# Fitting an antibody to the exodeoxyribonuclease 7 small subunit

A lone tyrosine sits among the aliphatic and charged helical residues of the target, the exodeoxyribonuclease 7 small subunit from Alphaproteobacteria.

Target sequence: MDTPIEELTFEAALKELEGIVSRLESGDAPLDQAIALYERGDKLRRRCDDRLTAAQARIEAIRTDSEGRAVGTQPFAAG

Starting antibody Fv: VH: QVQLVQSGAEVKKPGASVKVSCKGSGYGFKVYYIHWVRQAPGQRLEWIGEIGLFLGETKYNQKFKGRVTLTVDISASTAYMELSSLRSEDTAVYYCARSRLFSLPSIPFDIWGQGTLVTVSS VL: DVVMTQSPLSLPVTPGEPASISCRSSQSLLRIILGNYLNWYLQKPGQSPQLLIYGASNRFSGVPDRFSGSGSGTDFTLKISRVEAEDVGVYYCMQDRQDPYTFGQGTKVEIK

The two are predicted to dock like this:
């Protein structure tokens, strides 16, 4: 009974992904279960990647606004 | 021992195809991606693409314009790269390399094959 | 594509002396939580590349502690504290932050 991927927190998704890889490495899962684990792991990885990308973009936007300029585009005029 | 062993050198004419194999041993083959990377004489390394070894899911560098096909035979623990419509500029050493499945953070290309020289000459 | 730029491209060294190689990316390689997607490889003469450093600063298993990596974002450095004869070859940085994965031009380290 796997929680729908869209309902997982980022941290829960990472923890589940680590568990999936461990189970696949052990080789104990039956073939059909191993296929399902692989597919779910791929979806979790993609979702984690998308969420990190979105979070990073938000952080960069906040830094740019607070500095009043694009990061790394002009040298400071140190007086 | 953990290793990737590639097929031997190939000499091809322009317009032909080449299929290079990469056989893994000494580890749980199915929990890795196999990547393909080439190195033309005097040029930097160039990533070609990757294949997930359990389901055969692929990603390709768009520079190869659909000329490359990656496949896997899980029962033989072997990945394949086929490059078609060969040109003289495709002359290079082609490497396979592995990365662990779903690794966060990634540890890419921790083991490399020995390389396969593909020579394209008229 | 993320452009990776190394300097110097040629680095003659005396055995026992330190060496330092710079790698700059055209885009940040840092992800929150996961760190930097910057890796270093050594290709010894006649051999395939071998992994030295992953995640900017983590030595891969079996890599001597004279190798260290540092940096973050767009600027990275590989250091060899005391170069040995077996360290000769071409060093590459590589990013796996986004597709396509890209390498630097290489830095040839050789004994002078």
């Amino acid at each position: 009974m796997d929680t729908p991927i869209e309902e997982l927190t980022f941290e829960a998704a990472l923890k589940e992904l680590e568990g999936i890889v461990s189970r696949l490495e052990s080789g104990d899962a039956p073939l059909d279960q191993a296929i399902a684990l692989y597919e779910r792991g791929d979806k979790l990885r993609r979702r984690c990647d998308d969420r990190l990308t979105a979070a990073q973009a938000r952080i960069e936007a906040i830094r740019t606004d607070s500095e009043g300029r694009a990061v790394g585009t002009q040298p400071f005029a140190a007086g | 021992q953990v290793q990737l062993v590639q097929s031997g050198a190939e000499v091809k004419k322009p317009g032909a195809s080449v299929k290079v194999s990469c056989k893994g041993s000494g580890y749980g083959f199915k929990v890795y991606y196999i990547h393909w990377v080439r190195q033309a004489p005097g040029q930097r390394l160039e990533w070609i693409g990757e294949i997930g070894l359990f389901l055969g899911e692929t990603k390709y560098n768009q520079k190869f314009k659909g000329r490359v096909t990656l496949t896997v035979d899980i029962s033989a623990s072997t990945a394949y790269m086929e490059l078609s419509s060969l040109r003289s500029e495709d002359t290079a050493v082609y490497y396979c390399a592995r990365s662990r499945l779903f690794s966060l953070p990634s540890i890419p290309f921790d083991i490399w094959g020995q390389g396969t020289l593909v020579t394209v000459s008229s | 594509d993320v452009v990776m730029t190394q300097s110097p491209l040629s680095l003659p060294v005396t055995p026992g002396e330190p060496a330092s190689i710079s790698c700059r990316s055209s885009q940040s390689l840092l992800r929150i939580i996961l760190g930097n997607y910057l890796n270093w490889y050594l290709q010894k003469p006649g051999q395939s590349p071998q992994l030295l450093i992953y995640g900017a600063s983590n030595r891969f298993s079996g890599v001597p502690d004279r190798f260290s990596g540092s940096g973050s974002g767009t600027d990275f450095t590989l250091k060899i504290s005391r170069v040995e004869a077996e360290d000769v070859g071409v060093y590459y940085c590589m990013q796996d932050r986004q597709d396509p994965y890209t390498f630097g031009q290489g830095t040839k380290v050789e004994i002078k």

Every structure and binding outcome here is a prediction, with no experimental measurement behind it. HC and LC mark the binder's heavy and light chains, each numbered sequentially. Each candidate mutates the incumbent, the best design so far, and its mutations carry forward only if it replaces that design.

## The loops of both chains

How do HC E57R, HC L101V, LC R31L and LC I33T affect affinity? They span CDR-H2, H3 and L1 of the starting design, which cannot be reliably placed on the target.

Result: Predicted affinity decreases. The candidate's placement is also uncertain, so no contacts explain the loss.

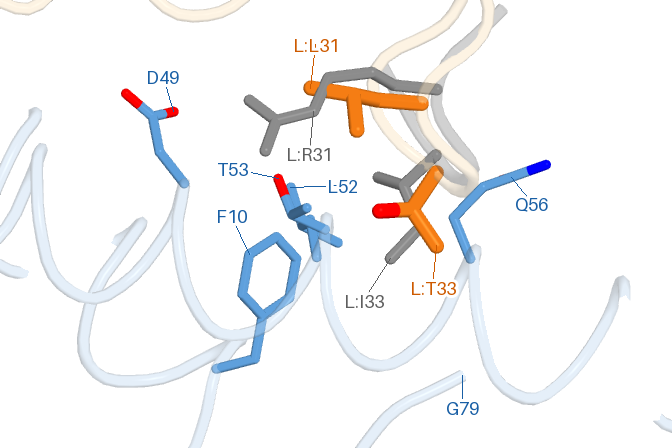
LC R31L and I33T near target F10, D49, L52 and T53, with old side chains gray, new ones orange and target residues blue. Dashes in these pictures mark polar contacts in a single prediction; only those that persist from model to model count as bonds in the text.

Do HC G28R, L55Y, R100S and L101P improve complementarity? They cover all three heavy-chain loops, whose contacts are undefined.

Result: No, predicted binding worsens. No dependable pose emerges, and no single mutation can be blamed.

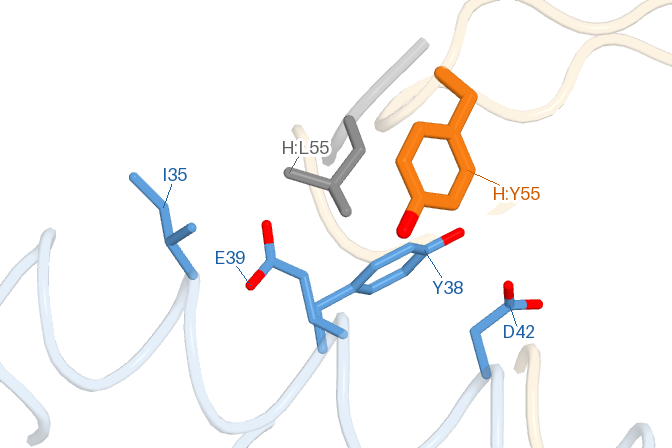
HC L55Y beside target I35, Y38, E39 and D42.

How does LC D99T rate as a modification? This CDR-L3 aspartate has no assignable partner.

Result: Most likely neutral for predicted binding. Placement remains unresolved, and the starting design stays.

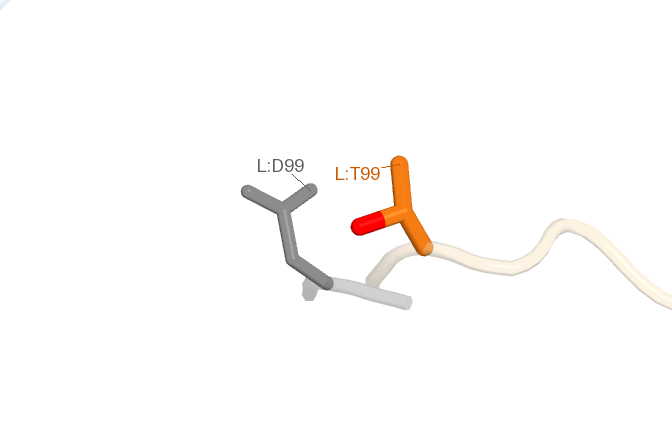
LC D99T, with no target residue close enough to draw.

What does HC L101P alone do to affinity? The contacts of this CDR-H3 leucine are unknown.

Result: Predicted affinity increases, making this the incumbent. A defined pose appears, with the proline just grazing target V21. So little contact suggests that it helps by restricting the loop's shape, a benefit apparently outweighed when it came with three other mutations.

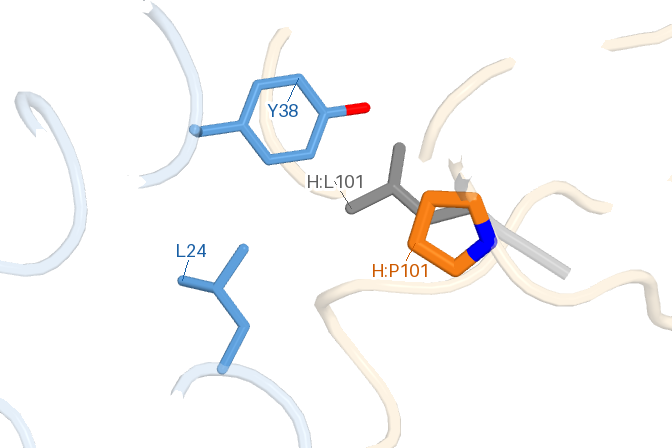
HC L101P near target L24 and Y38.

## The helical face from target Y38 to T53

Do HC K30F and F102L improve the fit? HC K30, in CDR-H1, has no stable contact, while HC F102, in CDR-H3, lies against target L17, V21, Y38, G41, D42 and R45.

Result: Yes, predicted binding improves, and both are kept. HC F30 finds no steady partner, and HC L102 retains target Y38, G41 and D42. HC P101 gains target E25, while HC L104 trades target L14 for R45 and D49. The smaller leucine may let the loop settle differently, but neither mutation is isolated.

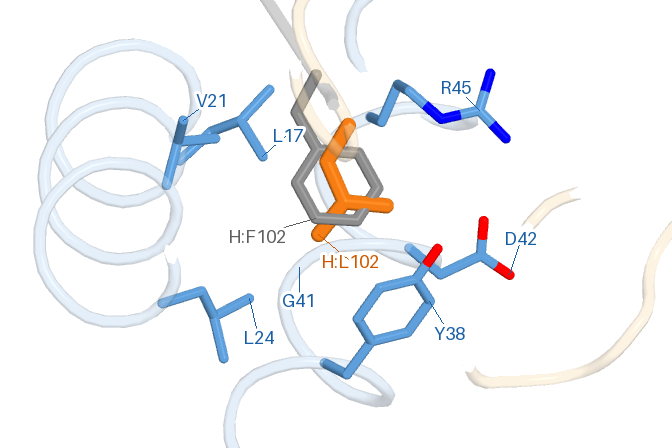
HC F102L among target L17, V21, Y38, G41, D42 and R45.

How should LC R31G be rated? This CDR-L1 arginine forms a salt bridge with target D49, hydrogen-bonds to the D49 backbone and T53, and rests against L52.

Result: Most likely very harmful to predicted binding. The complex loses its reliable pose. Glycine cannot replace those side-chain interactions, which suggests that the arginine is an anchor.

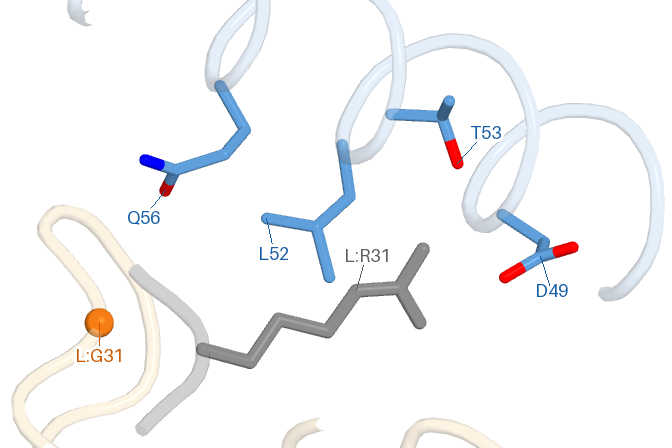
LC R31G beside target D49, L52, T53 and Q56.

What is the effect of HC F54Y on affinity? This CDR-H2 phenylalanine sits against target A34, I35 and Y38.

Result: Predicted affinity falls. The tyrosine keeps target I35 and Y38 and hydrogen-bonds to E39, but leaves A34. Target Y38 gains HC V31 while losing HC L55 and a hydrogen bond from HC E57. The hydroxyl's new bond apparently does not repay this rearrangement.

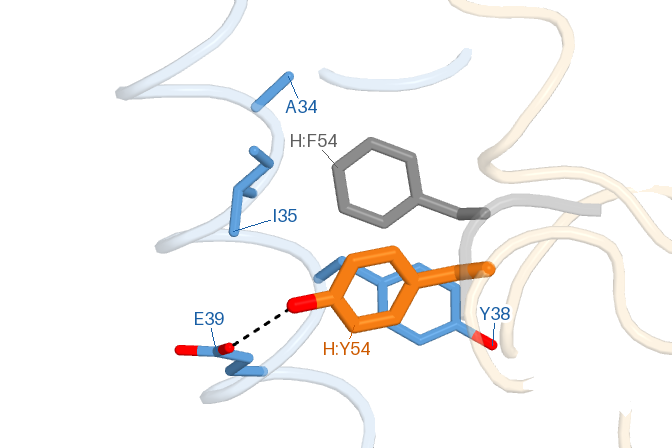
HC F54Y beside target A34, I35, Y38 and E39.

Do HC Y32F, HC Y33F, HC L104T and LC R31Q improve complementarity? In CDR-H1, Y32 touches target E25 and Y33 brushes target Y38. HC L104 contacts target L17, R45 and D49, and LC R31 holds target D49, L52 and T53.

Result: No, predicted binding worsens sharply, leaving no trustworthy pose. Losing the arginine's charge and the leucine's nonpolar surface could both matter, though the four effects cannot be separated.

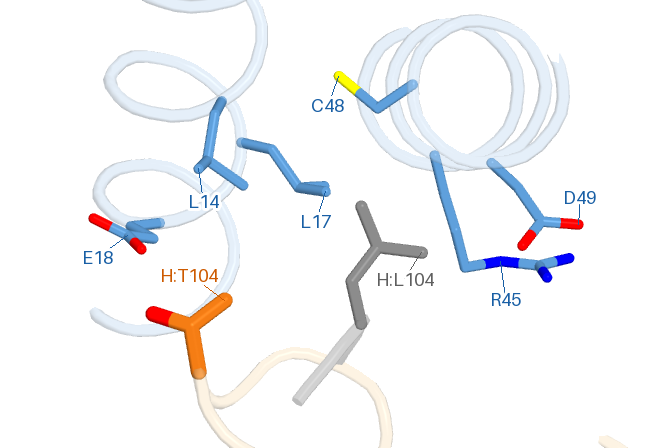
HC L104T, laid onto the earlier design's pose, near target L17, R45, C48 and D49.

How does HC L55Y rate by itself? This CDR-H2 leucine leans on target Y38.

Result: Most likely beneficial to predicted binding, and it joins the incumbent. The tyrosine spans target Y38 and D42. HC Y27 gains a hydrogen bond to the target A29 backbone, HC F30 meets target L31, and HC V31 meets target Y38, although HC E57 loses its bond to that residue. The larger ring may both extend the contact and seat CDR-H1 better.

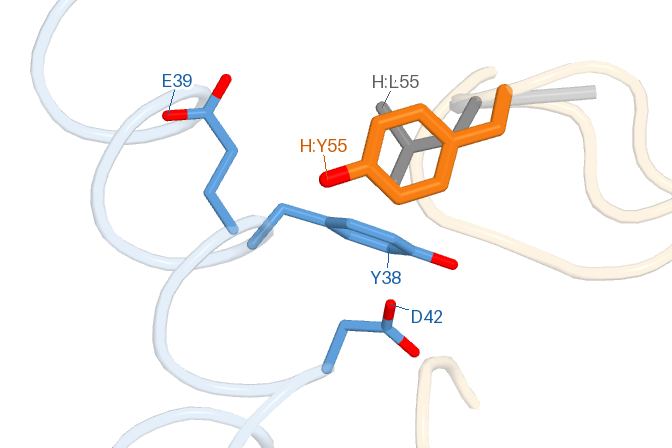
HC L55Y beside target Y38, E39 and D42.

How do HC L102F and LC D96T affect affinity? The leucine contacts target Y38, G41, D42 and R45, while the CDR-L3 aspartate has no lasting target contact.

Result: Predicted affinity decreases. The phenylalanine adds target L17, V21 and L24, and the threonine stays unengaged. HC Y27 and Y32 gain target G27 and E25 respectively, but HC Y55 loses target D42 and HC P101 loses target E25. The ring may displace its neighbours, although the light-chain mutation could also be responsible.

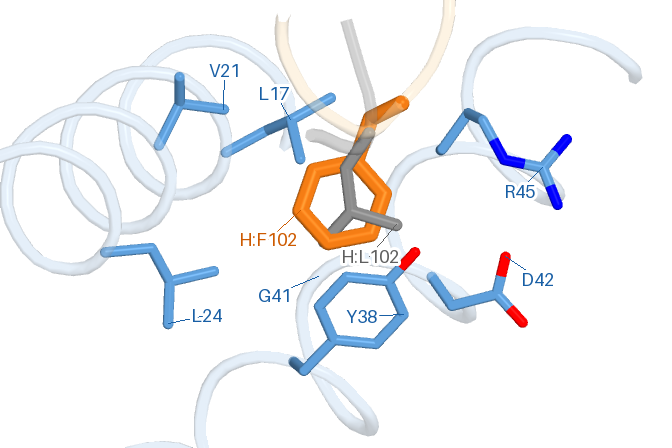
HC L102F among target L17, V21, L24, Y38, D42 and R45.

## CDR-L1 and the region around target Q56

Do HC Y32N, HC Y55M, HC L104Y and LC I32V improve the fit? HC Y32 grazes target E25, HC Y55 covers target Y38 and D42, and HC L104 meets target L17, R45, C48 and D49. LC I32 lies against target L52, A55 and Q56, with a backbone hydrogen bond to Q56.

Result: No, predicted binding is much worse, and the binder cannot be placed with confidence. Crowding at HC 104 or reduced packing at HC 55 and LC 32 is plausible, but unproven.

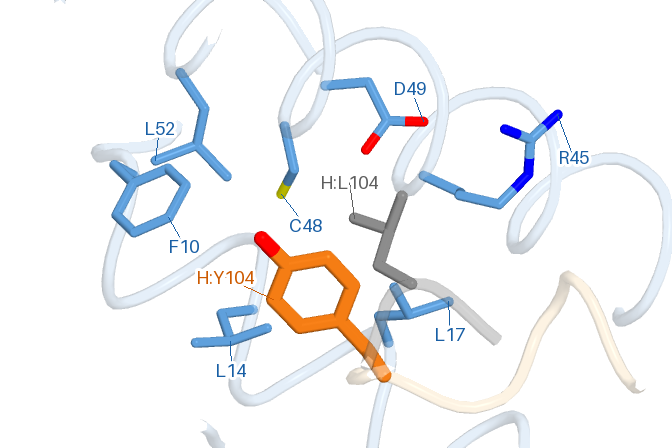
HC L104Y near target L14, L17, R45, C48 and D49.

How should LC L30F be rated? This CDR-L1 leucine only skims target Q56.

Result: Most likely neutral for predicted binding, so the incumbent stays. Phenylalanine touches target Q56 just as lightly, suggesting a peripheral position.

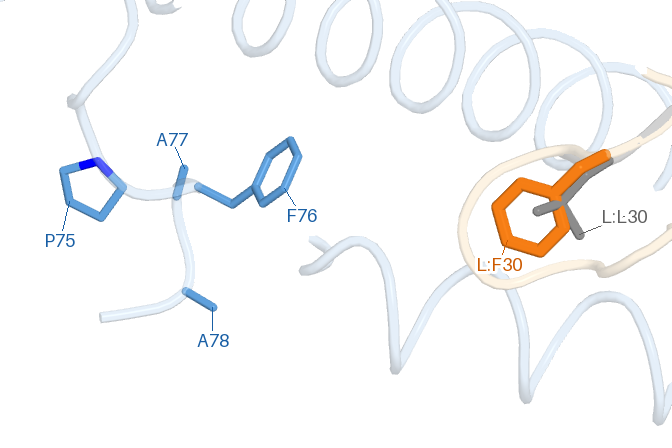
LC L30F near target P75, F76, A77 and A78.

What does LC R31G do to affinity now that HC Y55 is present? The arginine still engages target D49, L52 and T53.

Result: Predicted affinity again drops steeply, and the pose becomes uncertain. The added heavy-chain contacts apparently cannot replace this anchor.

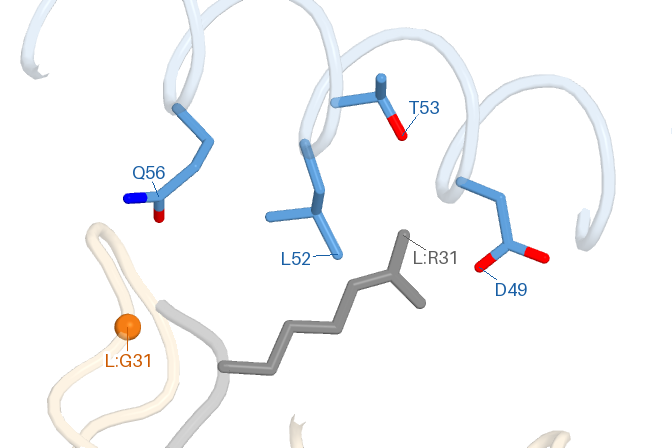
LC R31G near target D49, L52, T53 and Q56.

Does LC L30N improve complementarity? It puts a polar amide where leucine brushes target Q56.

Result: No, predicted binding is essentially unchanged. Asparagine makes the same faint contact, and LC I32 gains target I59 without clear benefit. Aliphatic, aromatic and polar residues probably fare alike here because so little of each meets the target.

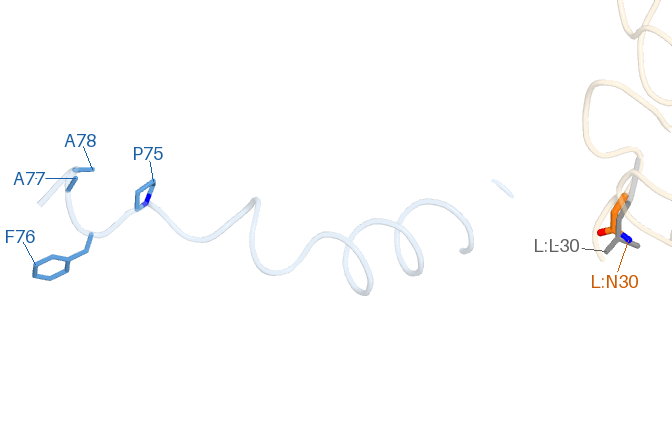
LC L30N near target P75, F76, A77 and A78.

## Across the site, from target L24 to T53

How does HC V31R rate? This CDR-H1 valine nestles against target L24 and Y38.

Result: Most likely very harmful to predicted binding. Arginine keeps both partners and hydrogen-bonds to the target L24 backbone, while HC F30 gains target A34. However, HC Y55 loses target Y38 and D42, and HC P101 loses target E25. A long, charged side chain in this nonpolar spot seems to disrupt the surrounding packing.

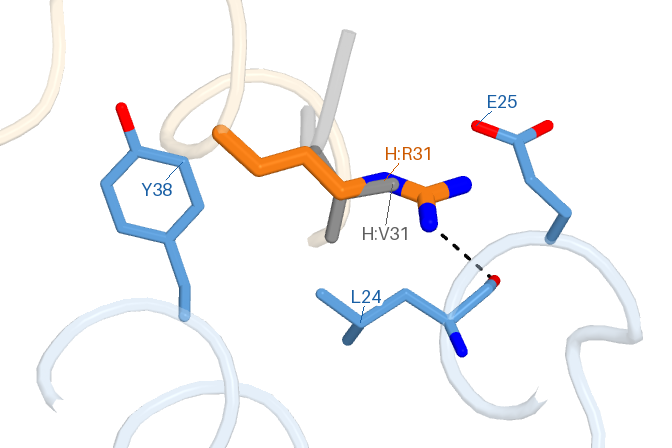
HC V31R beside target L24, E25 and Y38.

What is the effect of HC Y55L with LC R31Y on affinity? HC Y55 contacts target Y38 and D42, and LC R31 engages target D49, L52 and T53.

Result: Predicted affinity decreases greatly, with no credible pose. Both may contribute, since one reverses an earlier gain and the other removes the charge that pairs with target D49.

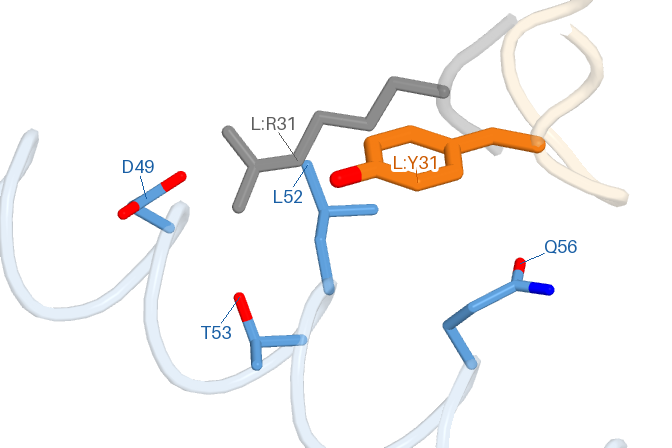
LC R31Y beside target D49, L52, T53 and Q56.

Do HC G28R, HC R100F, LC L30F and LC D99T improve complementarity? HC R100, in CDR-H3, lies against target E25 and forms a salt bridge with it. LC L30 grazes target Q56, while HC G28 and LC D99 lack steady partners.

Result: Yes, predicted binding improves, and all four carry forward. HC R28 hydrogen-bonds to the target A29 backbone, as HC Y27 no longer does, and touches target A34. HC F100 gives up the salt bridge but covers target V21, L24 and E25. HC P101 leaves target E25 for Y38 and bonds through its backbone to target R45, while HC L104 loses target D49.

Both light-chain mutations add no contacts and are neutral alone in earlier designs. The heavy-chain pair is therefore the likelier cause, perhaps through better cover of nonpolar surface, though neither earns separate credit.

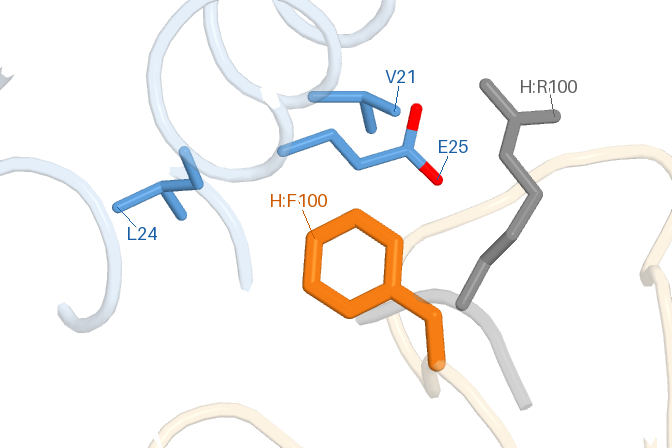
HC R100F beside target V21, L24 and E25.

How do HC F54M, HC L102F, LC R31K and LC L34I rate together? HC F54 contacts target I35, Y38 and E39, and HC L102 meets target Y38, G41, D42 and R45. LC R31 holds target D49, L52 and T53, and LC L34 touches target L52.

Result: Most likely harmful to predicted binding. Methionine loses target E39, phenylalanine adds L17 and L24, and isoleucine keeps L52. Lysine preserves the salt bridge and the target L52 contact, but neither hydrogen bond. HC Y55 loses target D42, and HC P101 loses its bond to target R45. The pose survives, hinting that positive charge does part of the arginine's job, but blame for the decline cannot be apportioned.

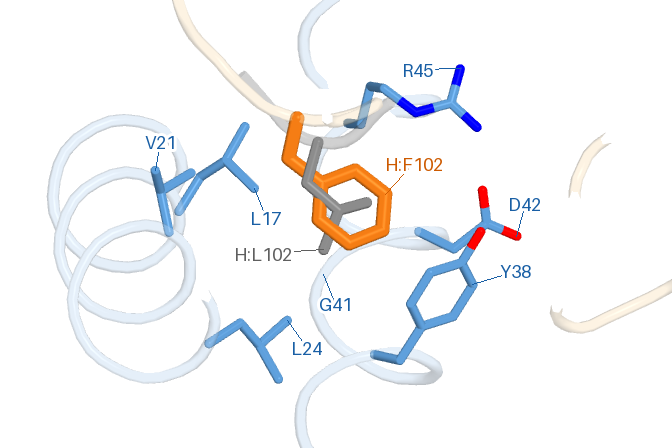
HC L102F among target L17, L24, Y38, G41, D42 and R45.

## The whole interface

The best design carries HC G28R, K30F, L55Y, R100F, L101P and F102L, plus LC L30F and D99T. It is predicted to bind far better than the start, with moderate confidence in its modelled interface.

Its sequence: VH: QVQLVQSGAEVKKPGASVKVSCKGSGYRFFVYYIHWVRQAPGQRLEWIGEIGLFYGETKYNQKFKGRVTLTVDISASTAYMELSSLRSEDTAVYYCARSFPLSLPSIPFDIWGQGTLVTVSS VL: DVVMTQSPLSLPVTPGEPASISCRSSQSLFRIILGNYLNWYLQKPGQSPQLLIYGASNRFSGVPDRFSGSGSGTDFTLKISRVEAEDVGVYYCMQDRQTPYTFGQGTKVEIK

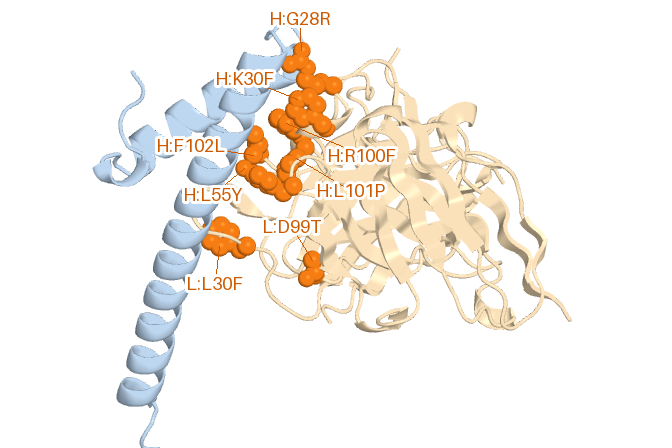
The final complex, with the target pale blue, the binder pale orange and side chains that differ from the start as orange spheres.

The predictions favor a binder that holds two patches. Around target Y38 and the nearby V21, L24 and I35, they favor nonpolar and aromatic side chains: valine at HC 31, phenylalanine at HC 54, tyrosine at HC 55 and proline at HC 101. HC R28, F30, F100, L102 and L104 extend this surface, though the evidence for them comes only from combined mutations. At target D49, L52 and T53, they favor arginine at LC 31, with aliphatic residues at LC 32 to 34 gathered around target L52. LC 30 tolerates variety.

The predictions disfavor replacing LC R31, putting arginine at HC 31 or adding a hydroxyl at HC 54, and, less certainly, phenylalanine at HC 102. An extra hydrogen bond or a broader contact is not expected to help if it unseats the packing around target Y38 and D42.